Client: The target is a ribosomal protein eL8/eL30/eS12/Gadd45 domain-containing protein from a Gemmatimonadota bacterium.

Target sequence: MSPRNRRADALRILGLARRAGALLLGTGAVRTGLRDGKVELVLLAEDAAPAQADKIERLLRHGEVPVRHFGRRAELGAAVGGPPYTAVGVTQDGFAVRLLRELDESAGPHAGEPRALEDDQTYAG

Starting nanobody, numbered sequentially: QVQLVESGGGLVQAEGSLRLSCLVSGDISGIVLMGWYRQAPGKQREFVARIDASGSTAYADSVRGRFTISKDNSKKTLYLQMGSLQPEDTAVYYCRLLYDGAYWGQGTQVTVSS

The two are predicted to dock like this:
């Protein structure tokens, strides 16, 4: 793990996004937001029940909105000052960018190298 | 300042192929997501394909198996290779990226004749 705690940083960004009104909380709100085209990123709890995760993943089958498995339900709830959540939707591109950087940097395929290869960076939505 | 310039559109016969390019000007380090969208006349803009920083790709069901998204960081270019084109692929194609927010290109017309 890097000297920075990227898990804690991502949870802190979620707290900031909540205060900015940039989150949809829970599977119902996230599903509605996905249908309305308002969601830029979905976080699914690592301990989500498979049936609950399926409800969200069916709306994501066309691949437009990125999804990341991150955080236990209790962690997501604590970060946003609410109950445990199976899903959190991010509705603003700025917060989505910040979260993706934290989550993808910590899970990079080049673990152990001094830095990611500049010429092999991959960009996707 | 990030700018996107699409090219490679045009008129092509059904079952033909076409390669779209999106040249990214500015600093491309830190781009987290890139993708292609399209909009046919009278329809809503729809997702086509995306590629993230790790190289993971995703495609709309309507283009899966026929289209391939890729990027070349040394050329600062996002590509969409389109094969087995059909008239229903006719649309303006837009490049999109996420860097410090979302950026869109101006679009390039693709017309597939029967």
């Amino acid at each position: 793990m890097s000297p920075r705690n990227r898990r804690a940083d991502a949870l802190r960004i979620l707290g900031l996004a909540r205060r900015a009104g940039a989150l949809l909380l829970g599977t119902g709100a996230v599903r509605t937001g996905l249908r309305d085209g308002k969601v830029e990123l979905v976080l699914l709890a690592e301990d989500a029940a498979p049936a609950q995760a399926d409800k969200i993943e069916r709306l994501l089958r066309h691949g437009e909105v990125p999804v990341r498995h991150f955080g236990r339900r209790a962690e997501l709830g604590a970060a946003v000052g609410g109950p445990p959540y199976t899903a959190v939707g991010v509705t603003q591109d700025g917060f989505a960018v910040r979260l993706l950087r934290e989550l993808d940097e910590s899970a990079g395929p080049h673990a152990g190298e001094p830095r990611a290869l500049e010429d092999d960076q991959t960009y996707a939505g | 300042q990030v700018q996107l310039v699409e090219s490679g559109g045009g008129l092509v016969q059904a079952e033909g192929s076409l390669r779209l390019s999106c040249l990214v000007s500015g600093d491309i380090s830190g781009i987290v997501l890139m993708g292609w969208y399209r909009q046919a006349p009278g329809k809503q803009r729809e997702f086509v394909a995306r590629i993230d920083a790790s190289g993971s790709t995703a495609y709309a069901d309507s283009v899966r198996g026929r289209f391939t998204i890729s990027k070349d960081n040394s050329k600062k270019t996002l590509y969409l290779q389109m094969g087995s084109l059909q008239p229903e692929d006719t649309a303006v194609y837009y490049c999109r990226l996420l860097y410090d927010g979302a950026y869109w290109g101006q679009g390039t017309q693709v017309t597939v004749s029967s």

All structures and outcomes here come from computation, not from experiment.

Binder Leu98 grazes target Asp93 and Val97, and Tyr99's backbone hydrogen-bonds to target Arg101. Is p.Leu98Arg + p.Tyr99Arg predicted to gain or lose affinity?

Consultant: It loses a great deal, and no reliable binding pose emerges. Two new positive charges near target Arg101 may be repelled.

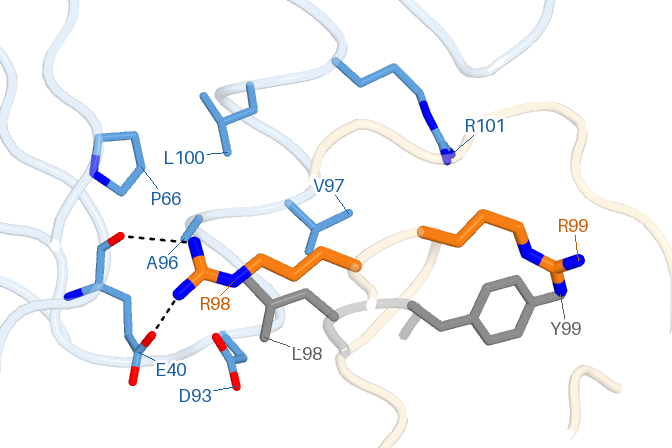
The p.Leu98Arg + p.Tyr99Arg sites near target Asp93, Val97 and Arg101, with old side chains gray, new ones orange and target residues blue. Here and below, any dashes link polar atoms that lie close in one sampled model; the text follows the consensus of the predictions, so the two can differ.

Client: Binder Leu33 rests on target Pro66, while Asp100 brushes target Gly94 and Val97. Will p.Leu33Gln + p.Asp100Phe engage the target more strongly?

Consultant: No, far less strongly in the model, which finds no convincing pose. Polar glutamine may suit the proline ring poorly, though either mutation could be responsible.

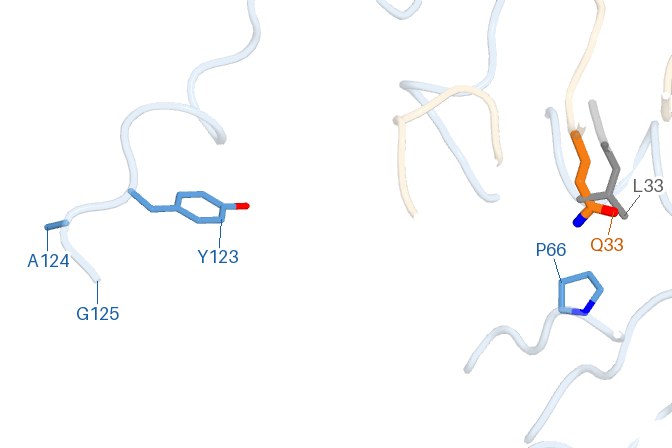
The p.Leu33Gln site with target Pro66 and Tyr123.

Client: Binder Ala58 lies against target Gly63, and Leu98 skims target Asp93 and Val97. What is the predicted binding consequence of p.Ala58His + p.Leu98Met?

Consultant: Improvement. His58 stays on target Gly63, and Met98 packs against target Asp93 and Val97, perhaps because flexible methionine fits more closely. As the binder shifts, Leu33 reaches target Leu100 and Phe47 leaves target His62. This design becomes the baseline.

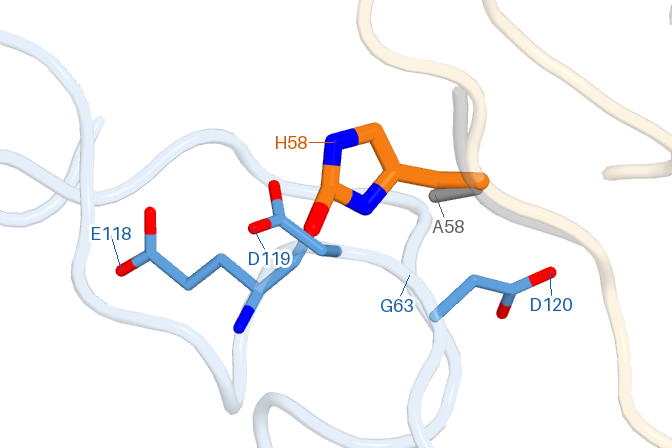
The p.Ala58His site with target Gly63.

Client: Binder Tyr59 hardly meets target His62, whereas Ala102 packs on target Asp93 and hydrogen-bonds to it through the backbone. Will the target be bound less tightly after p.Tyr59Arg + p.Ala102Arg?

Consultant: Yes, much less tightly by prediction, with no dependable pose. Arginine could pair with aspartate, but may be too bulky for alanine's place.

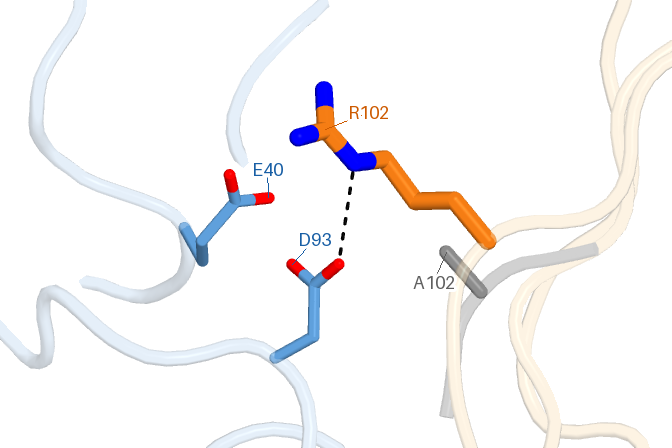
The p.Ala102Arg site with target Glu40 and Asp93.

Client: Binder His58 sits on target Gly63, and Gly101 grazes target Asp93 and Val97. Is p.His58Ala + p.Gly101Arg a predicted gain of affinity?

Consultant: No, it is about unchanged, so the baseline stays. Both new residues keep those contacts, although the binder moves and Arg50 loses a hydrogen bond to target Glu64's backbone. Histidine seems dispensable, unless the arginine offsets its loss.

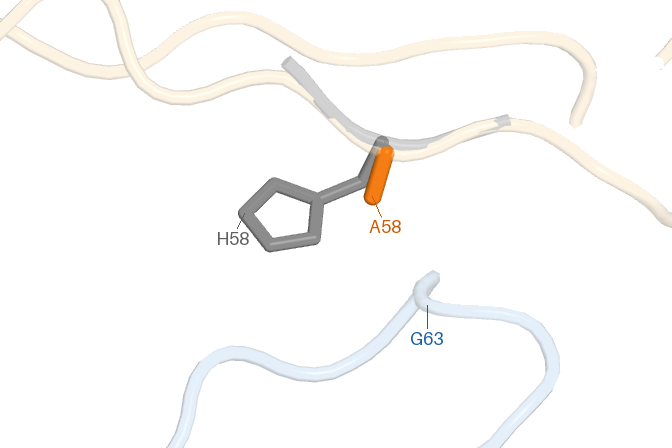
The p.His58Ala site with target Gly63.

Client: Binder Thr57 has no lasting contact, and Gly101 only brushes target Asp93 and Val97. Does p.Thr57Asn + p.Gly101Tyr gain or lose affinity?

Consultant: It loses predicted affinity. Asn57 makes no stable contact either, and Tyr101 just skims target Asp93 and Gly94. Binder Arg50's bond to target Glu64 disappears, but that also happened in the previous design, so the cause is unclear.

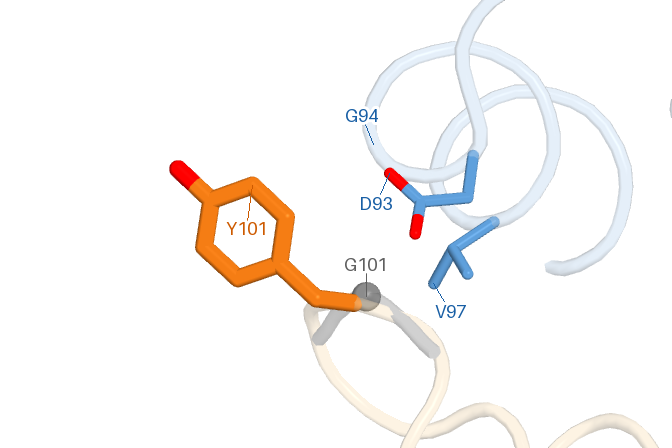
The p.Gly101Tyr site with target Asp93, Gly94 and Val97.

Client: Binder Gly30's backbone bonds to target Arg101, and Asp52 scarcely reaches target Arg68. Will p.Gly30Asn + p.Asp52Glu engage the target more strongly?

Consultant: Yes, more strongly in the model, making this the baseline. Asn30 keeps the backbone bond, and Glu52 forms a salt bridge with target Arg68. Its extra carbon plausibly supplies the reach, despite repulsion from nearby target Asp104. The shifted pose also returns binder Phe47 to target His62.

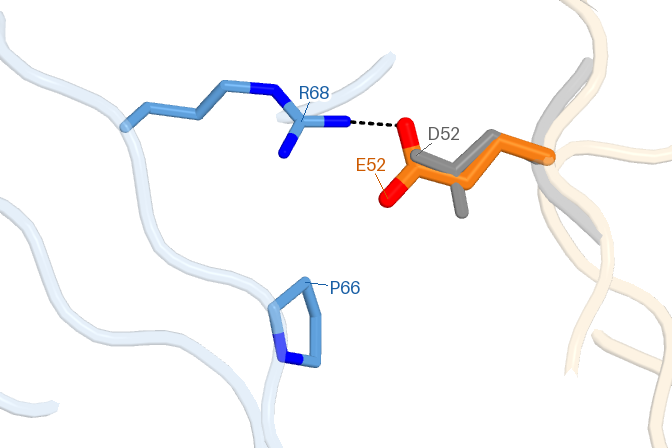
The p.Asp52Glu site with target Pro66 and Arg68.

Client: Binder Ile28 has no persistent contact, and Leu33 leans on target Leu100. What verdict describes the predicted effect of p.Ile28Val + p.Leu33Met?

Consultant: Improvement. Val28 still holds no contact, while Met33 settles on target Pro66 as the binder repositions. A flexible, nonpolar chain probably suits that ring, though the mutations aren't separated. Both join the baseline.

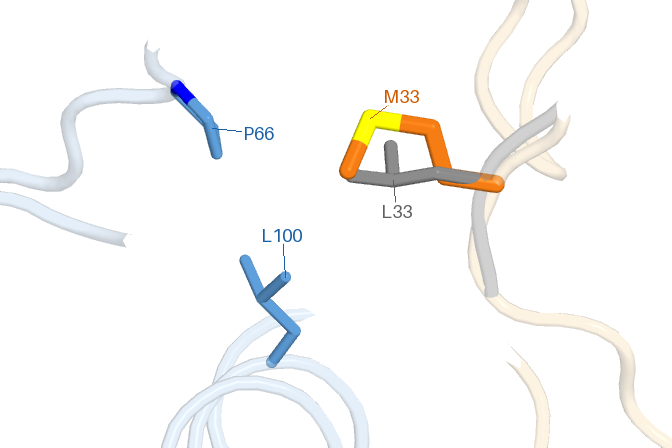
The p.Leu33Met site with target Pro66 and Leu100.

Client: Binder Val32 packs against target Leu100 and Arg101, and Tyr59 grazes target His62. Will p.Val32Pro + p.Tyr59Met leave the target less tightly bound?

Consultant: Yes, the predicted grip is far weaker. Both positions keep their contacts, and binder Tyr99 adds packing on target Arg101, but Asn30 loses its backbone bond to that arginine. Proline may distort the CDR1 loop.

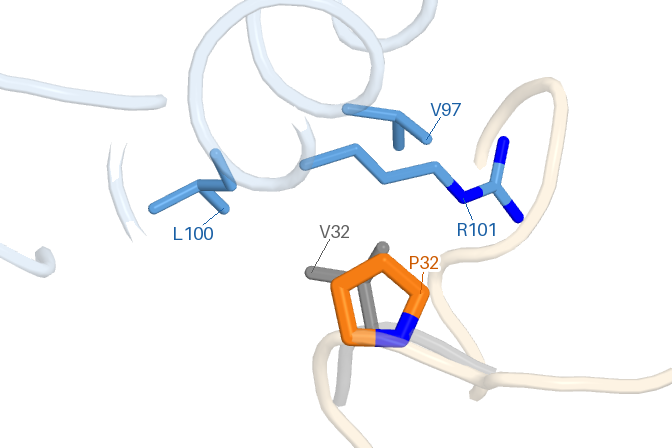
The p.Val32Pro site with target Val97, Leu100 and Arg101.

Client: Binder Val32 rests on target Leu100 and Arg101, while Asp100 and Gly101 lightly touch the helix around target Val97. Is p.Val32Ile + p.Asp100Gly + p.Gly101Gln expected to improve affinity?

Consultant: No, it reduces it greatly. Ile32 and Gly100 keep the old contacts, Gln101 brushes only target Asp93, and binder Tyr99's backbone bond to target Arg101 is lost. Moving the glycine might reshape the CDR3 loop.

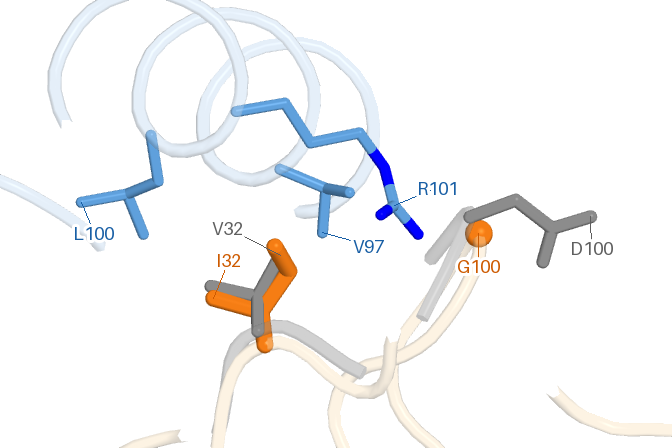
The p.Val32Ile + p.Asp100Gly sites with target Val97, Leu100 and Arg101.

Client: Binder Arg96 forms a salt bridge with target Glu40, and Tyr99's backbone bonds to target Arg101. Does p.Arg96Lys + p.Tyr99Gln gain or lose affinity?

Consultant: It loses heavily in the prediction. Lys96 pairs with both target Glu40 and Asp93, and Gln99 keeps its bond, but the pose shifts and binder Ala102's backbone releases target Asp93. Preserving the charge may not be enough, or the aromatic ring may be missed.

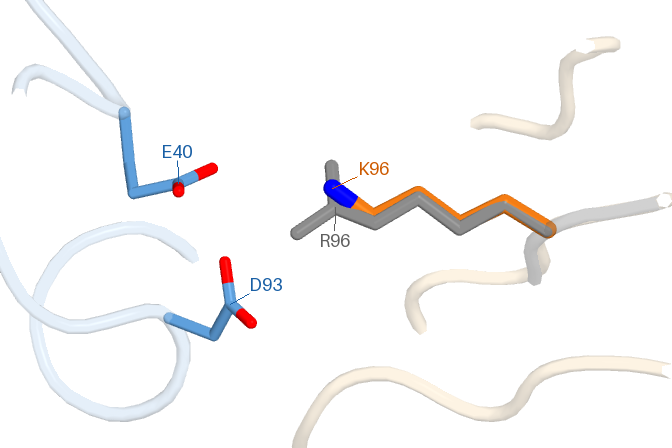
The p.Arg96Lys site with target Glu40 and Asp93.

Client: Binder Ser29 skims target Arg101, and Arg96 pairs with target Glu40. Will p.Ser29Leu + p.Arg96Phe engage the target more strongly?

Consultant: No, predicted binding is much weaker, without a credible pose. Phenylalanine cannot form the salt bridge, which likely contributes.

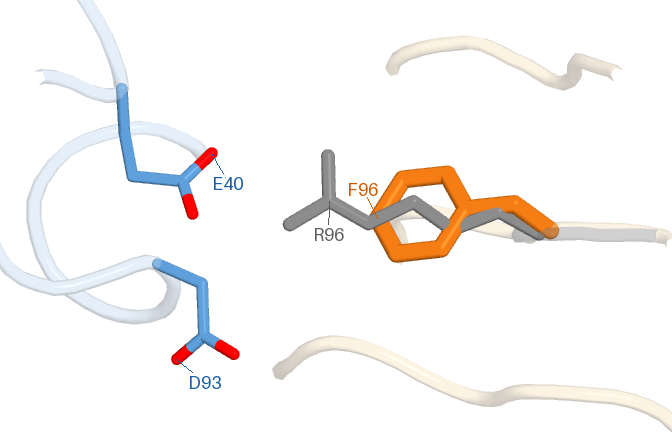
The p.Arg96Phe site with target Glu40 and Asp93.

Client: Binder His58 covers target Gly63, and Arg96 bridges to target Glu40. What is predicted for p.His58Lys + p.Arg96Trp?

Consultant: Decline. It is steep, and the model settles on no pose. Again an uncharged ring replaces arginine at an acidic patch, though the lysine may share the blame.

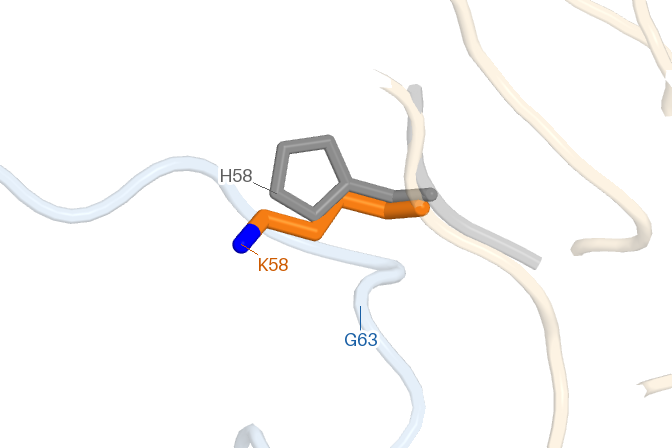
The p.His58Lys site with target Gly63.

Client: Binder Gly55 has no regular contact, His58 lies on target Gly63, and Gly101 brushes target Asp93, Gly94 and Val97. Will binding be less tight after p.Gly55Asp + p.His58Tyr + p.Gly101Arg?

Consultant: No, it is predicted to be tighter, and this becomes the baseline. In a shifted pose, Asp55 holds no contact, Tyr58 packs on target Gly63, and Arg101 grazes target Asp93 and Val97. A broad ring may lie well on glycine's exposed backbone, but no mutation can be credited alone.

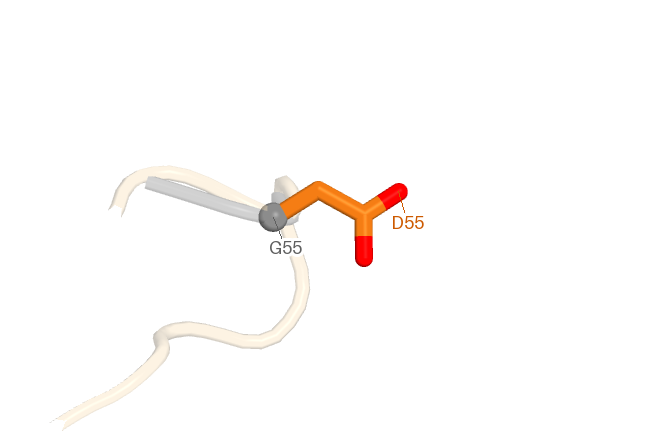
The p.Gly55Asp site, with no target residue close enough to draw.

Client: Binder Arg50 bonds to the backbone of target Gly63 and Glu64 and packs on target Pro66. Tyr99's backbone bonds to target Arg101. Is p.Arg50Lys + p.Tyr99Pro a predicted gain of affinity?

Consultant: No, it reduces affinity sharply. The hydrogen bonds survive, but Lys50 packs on target Glu64 instead of Pro66, and binder Phe47 slips off target Gly63. Arginine's flat tip may fit better, or proline may strain CDR3.

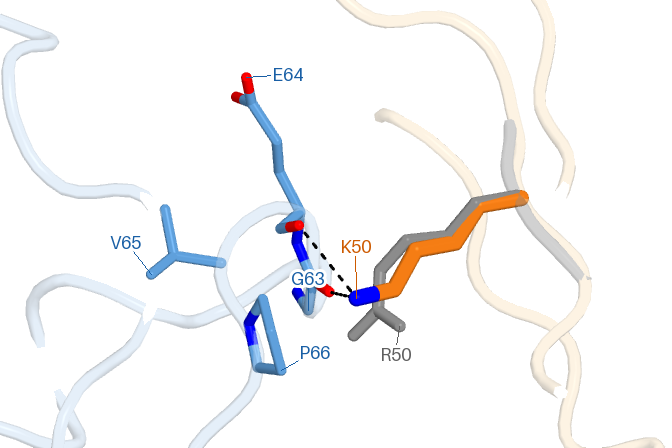
The p.Arg50Lys site with target Gly63, Glu64 and Pro66.

Client: Binder Tyr58 rests on target Gly63, and the binder's Arg101 skims target Asp93 and Val97. Does p.Tyr58Arg + p.Arg101Leu gain or lose affinity?

Consultant: It loses much of its predicted affinity. The binder moves, Arg58 stays on target Gly63 and adds a salt bridge to target Glu113, and Leu101 makes only glancing contacts. These contacts don't explain the loss.

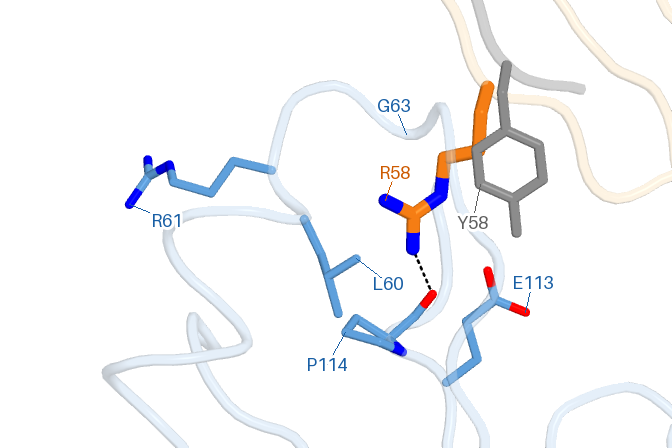
The p.Tyr58Arg site with target Gly63 and Glu113.

Client: Binder Val32 packs on target Leu100 and Arg101, and Glu52 pairs with target Arg68. Will p.Val32Trp + p.Glu52Asp engage the target more strongly?

Consultant: No, far less strongly in the model. Trp32 finds no stable contact, and Asp52 hardly reaches target Arg68. The displaced binder gains a salt bridge from Asp61 to target Arg61, but loses contacts through Asn30, Met33 and Arg50. Tryptophan is probably too large and aspartate too short.

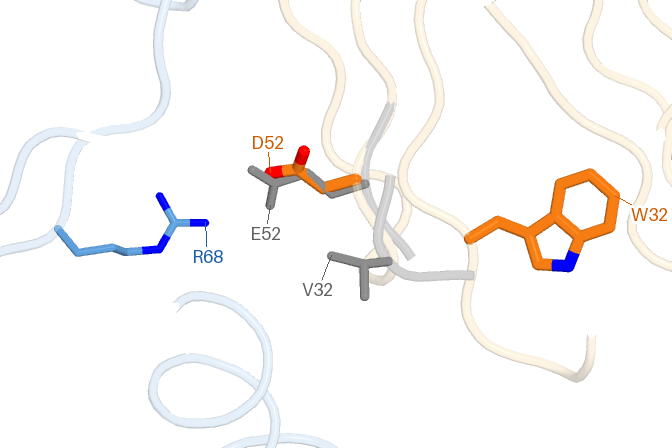
The p.Val32Trp + p.Glu52Asp sites with target Arg68.

Client: Binder Ser29 brushes target Arg101, to which Tyr99's backbone bonds. What verdict sums up the predicted effect of p.Ser29Asp + p.Tyr99Trp on binding?

Consultant: None. The pose shifts, but Asp29 only grazes target Arg101 and Trp99 keeps the backbone bond. Another aromatic seems acceptable at 99, and the baseline stands.

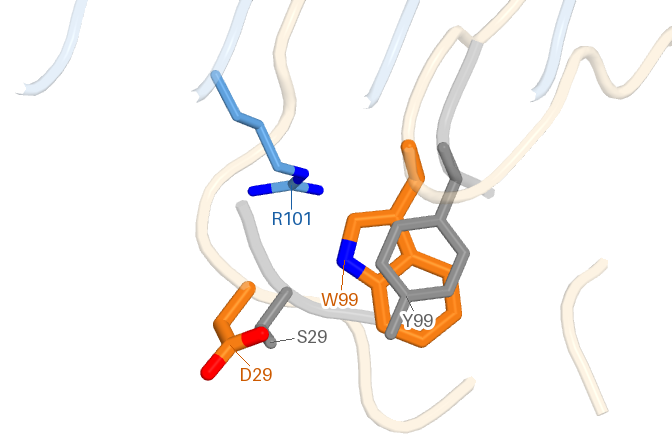
The p.Ser29Asp + p.Tyr99Trp sites with target Arg101.

Client: Which design is best overall?

Consultant: The baseline carrying p.Ile28Val + p.Gly30Asn + p.Leu33Met + p.Asp52Glu + p.Gly55Asp + p.Ala58Tyr + p.Leu98Met + p.Gly101Arg. It is predicted to bind far better than the start, with a confidently modelled interface.

Final sequence: QVQLVESGGGLVQAEGSLRLSCLVSGDVSNIVMMGWYRQAPGKQREFVARIEASDSTYYADSVRGRFTISKDNSKKTLYLQMGSLQPEDTAVYYCRLMYDRAYWGQGTQVTVSS

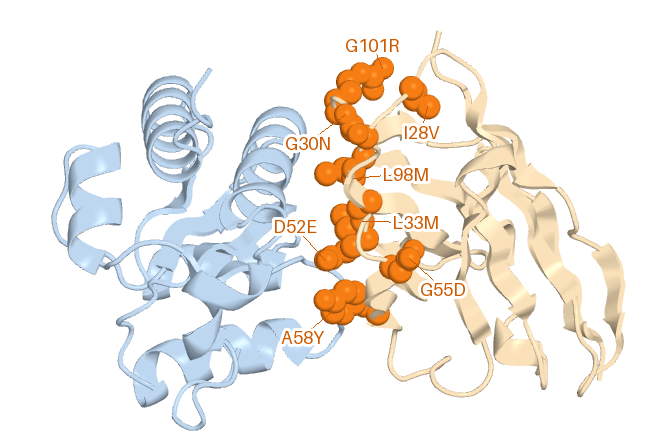
The final complex, with the target pale blue, the binder pale orange and side chains differing from the start as orange spheres.

Client: What does this target want from a binder?

Consultant: The predictions favor two salt bridges, from binder Arg96 to target Glu40 and from binder Glu52 to target Arg68. Against the target's helix, they favor compact Val32 on Leu100 and Arg101, Met98 on Val97, and small Ala102 on Asp93. Backbone bonds from binder positions 30 and 99 hold target Arg101, with an aromatic preferred at 99.

Along the target's Gly63 to Pro66 loop, they favor nonpolar Met33, hydrogen-bonding Arg50 and Tyr37, and the rings of Phe47 and Tyr58.

They argue against replacing binder Arg96, Arg50, Val32 or Tyr59, putting lysine or arginine at 58, or adding proline at 32 or 99. Because mutations came in groups, these preferences remain inferences.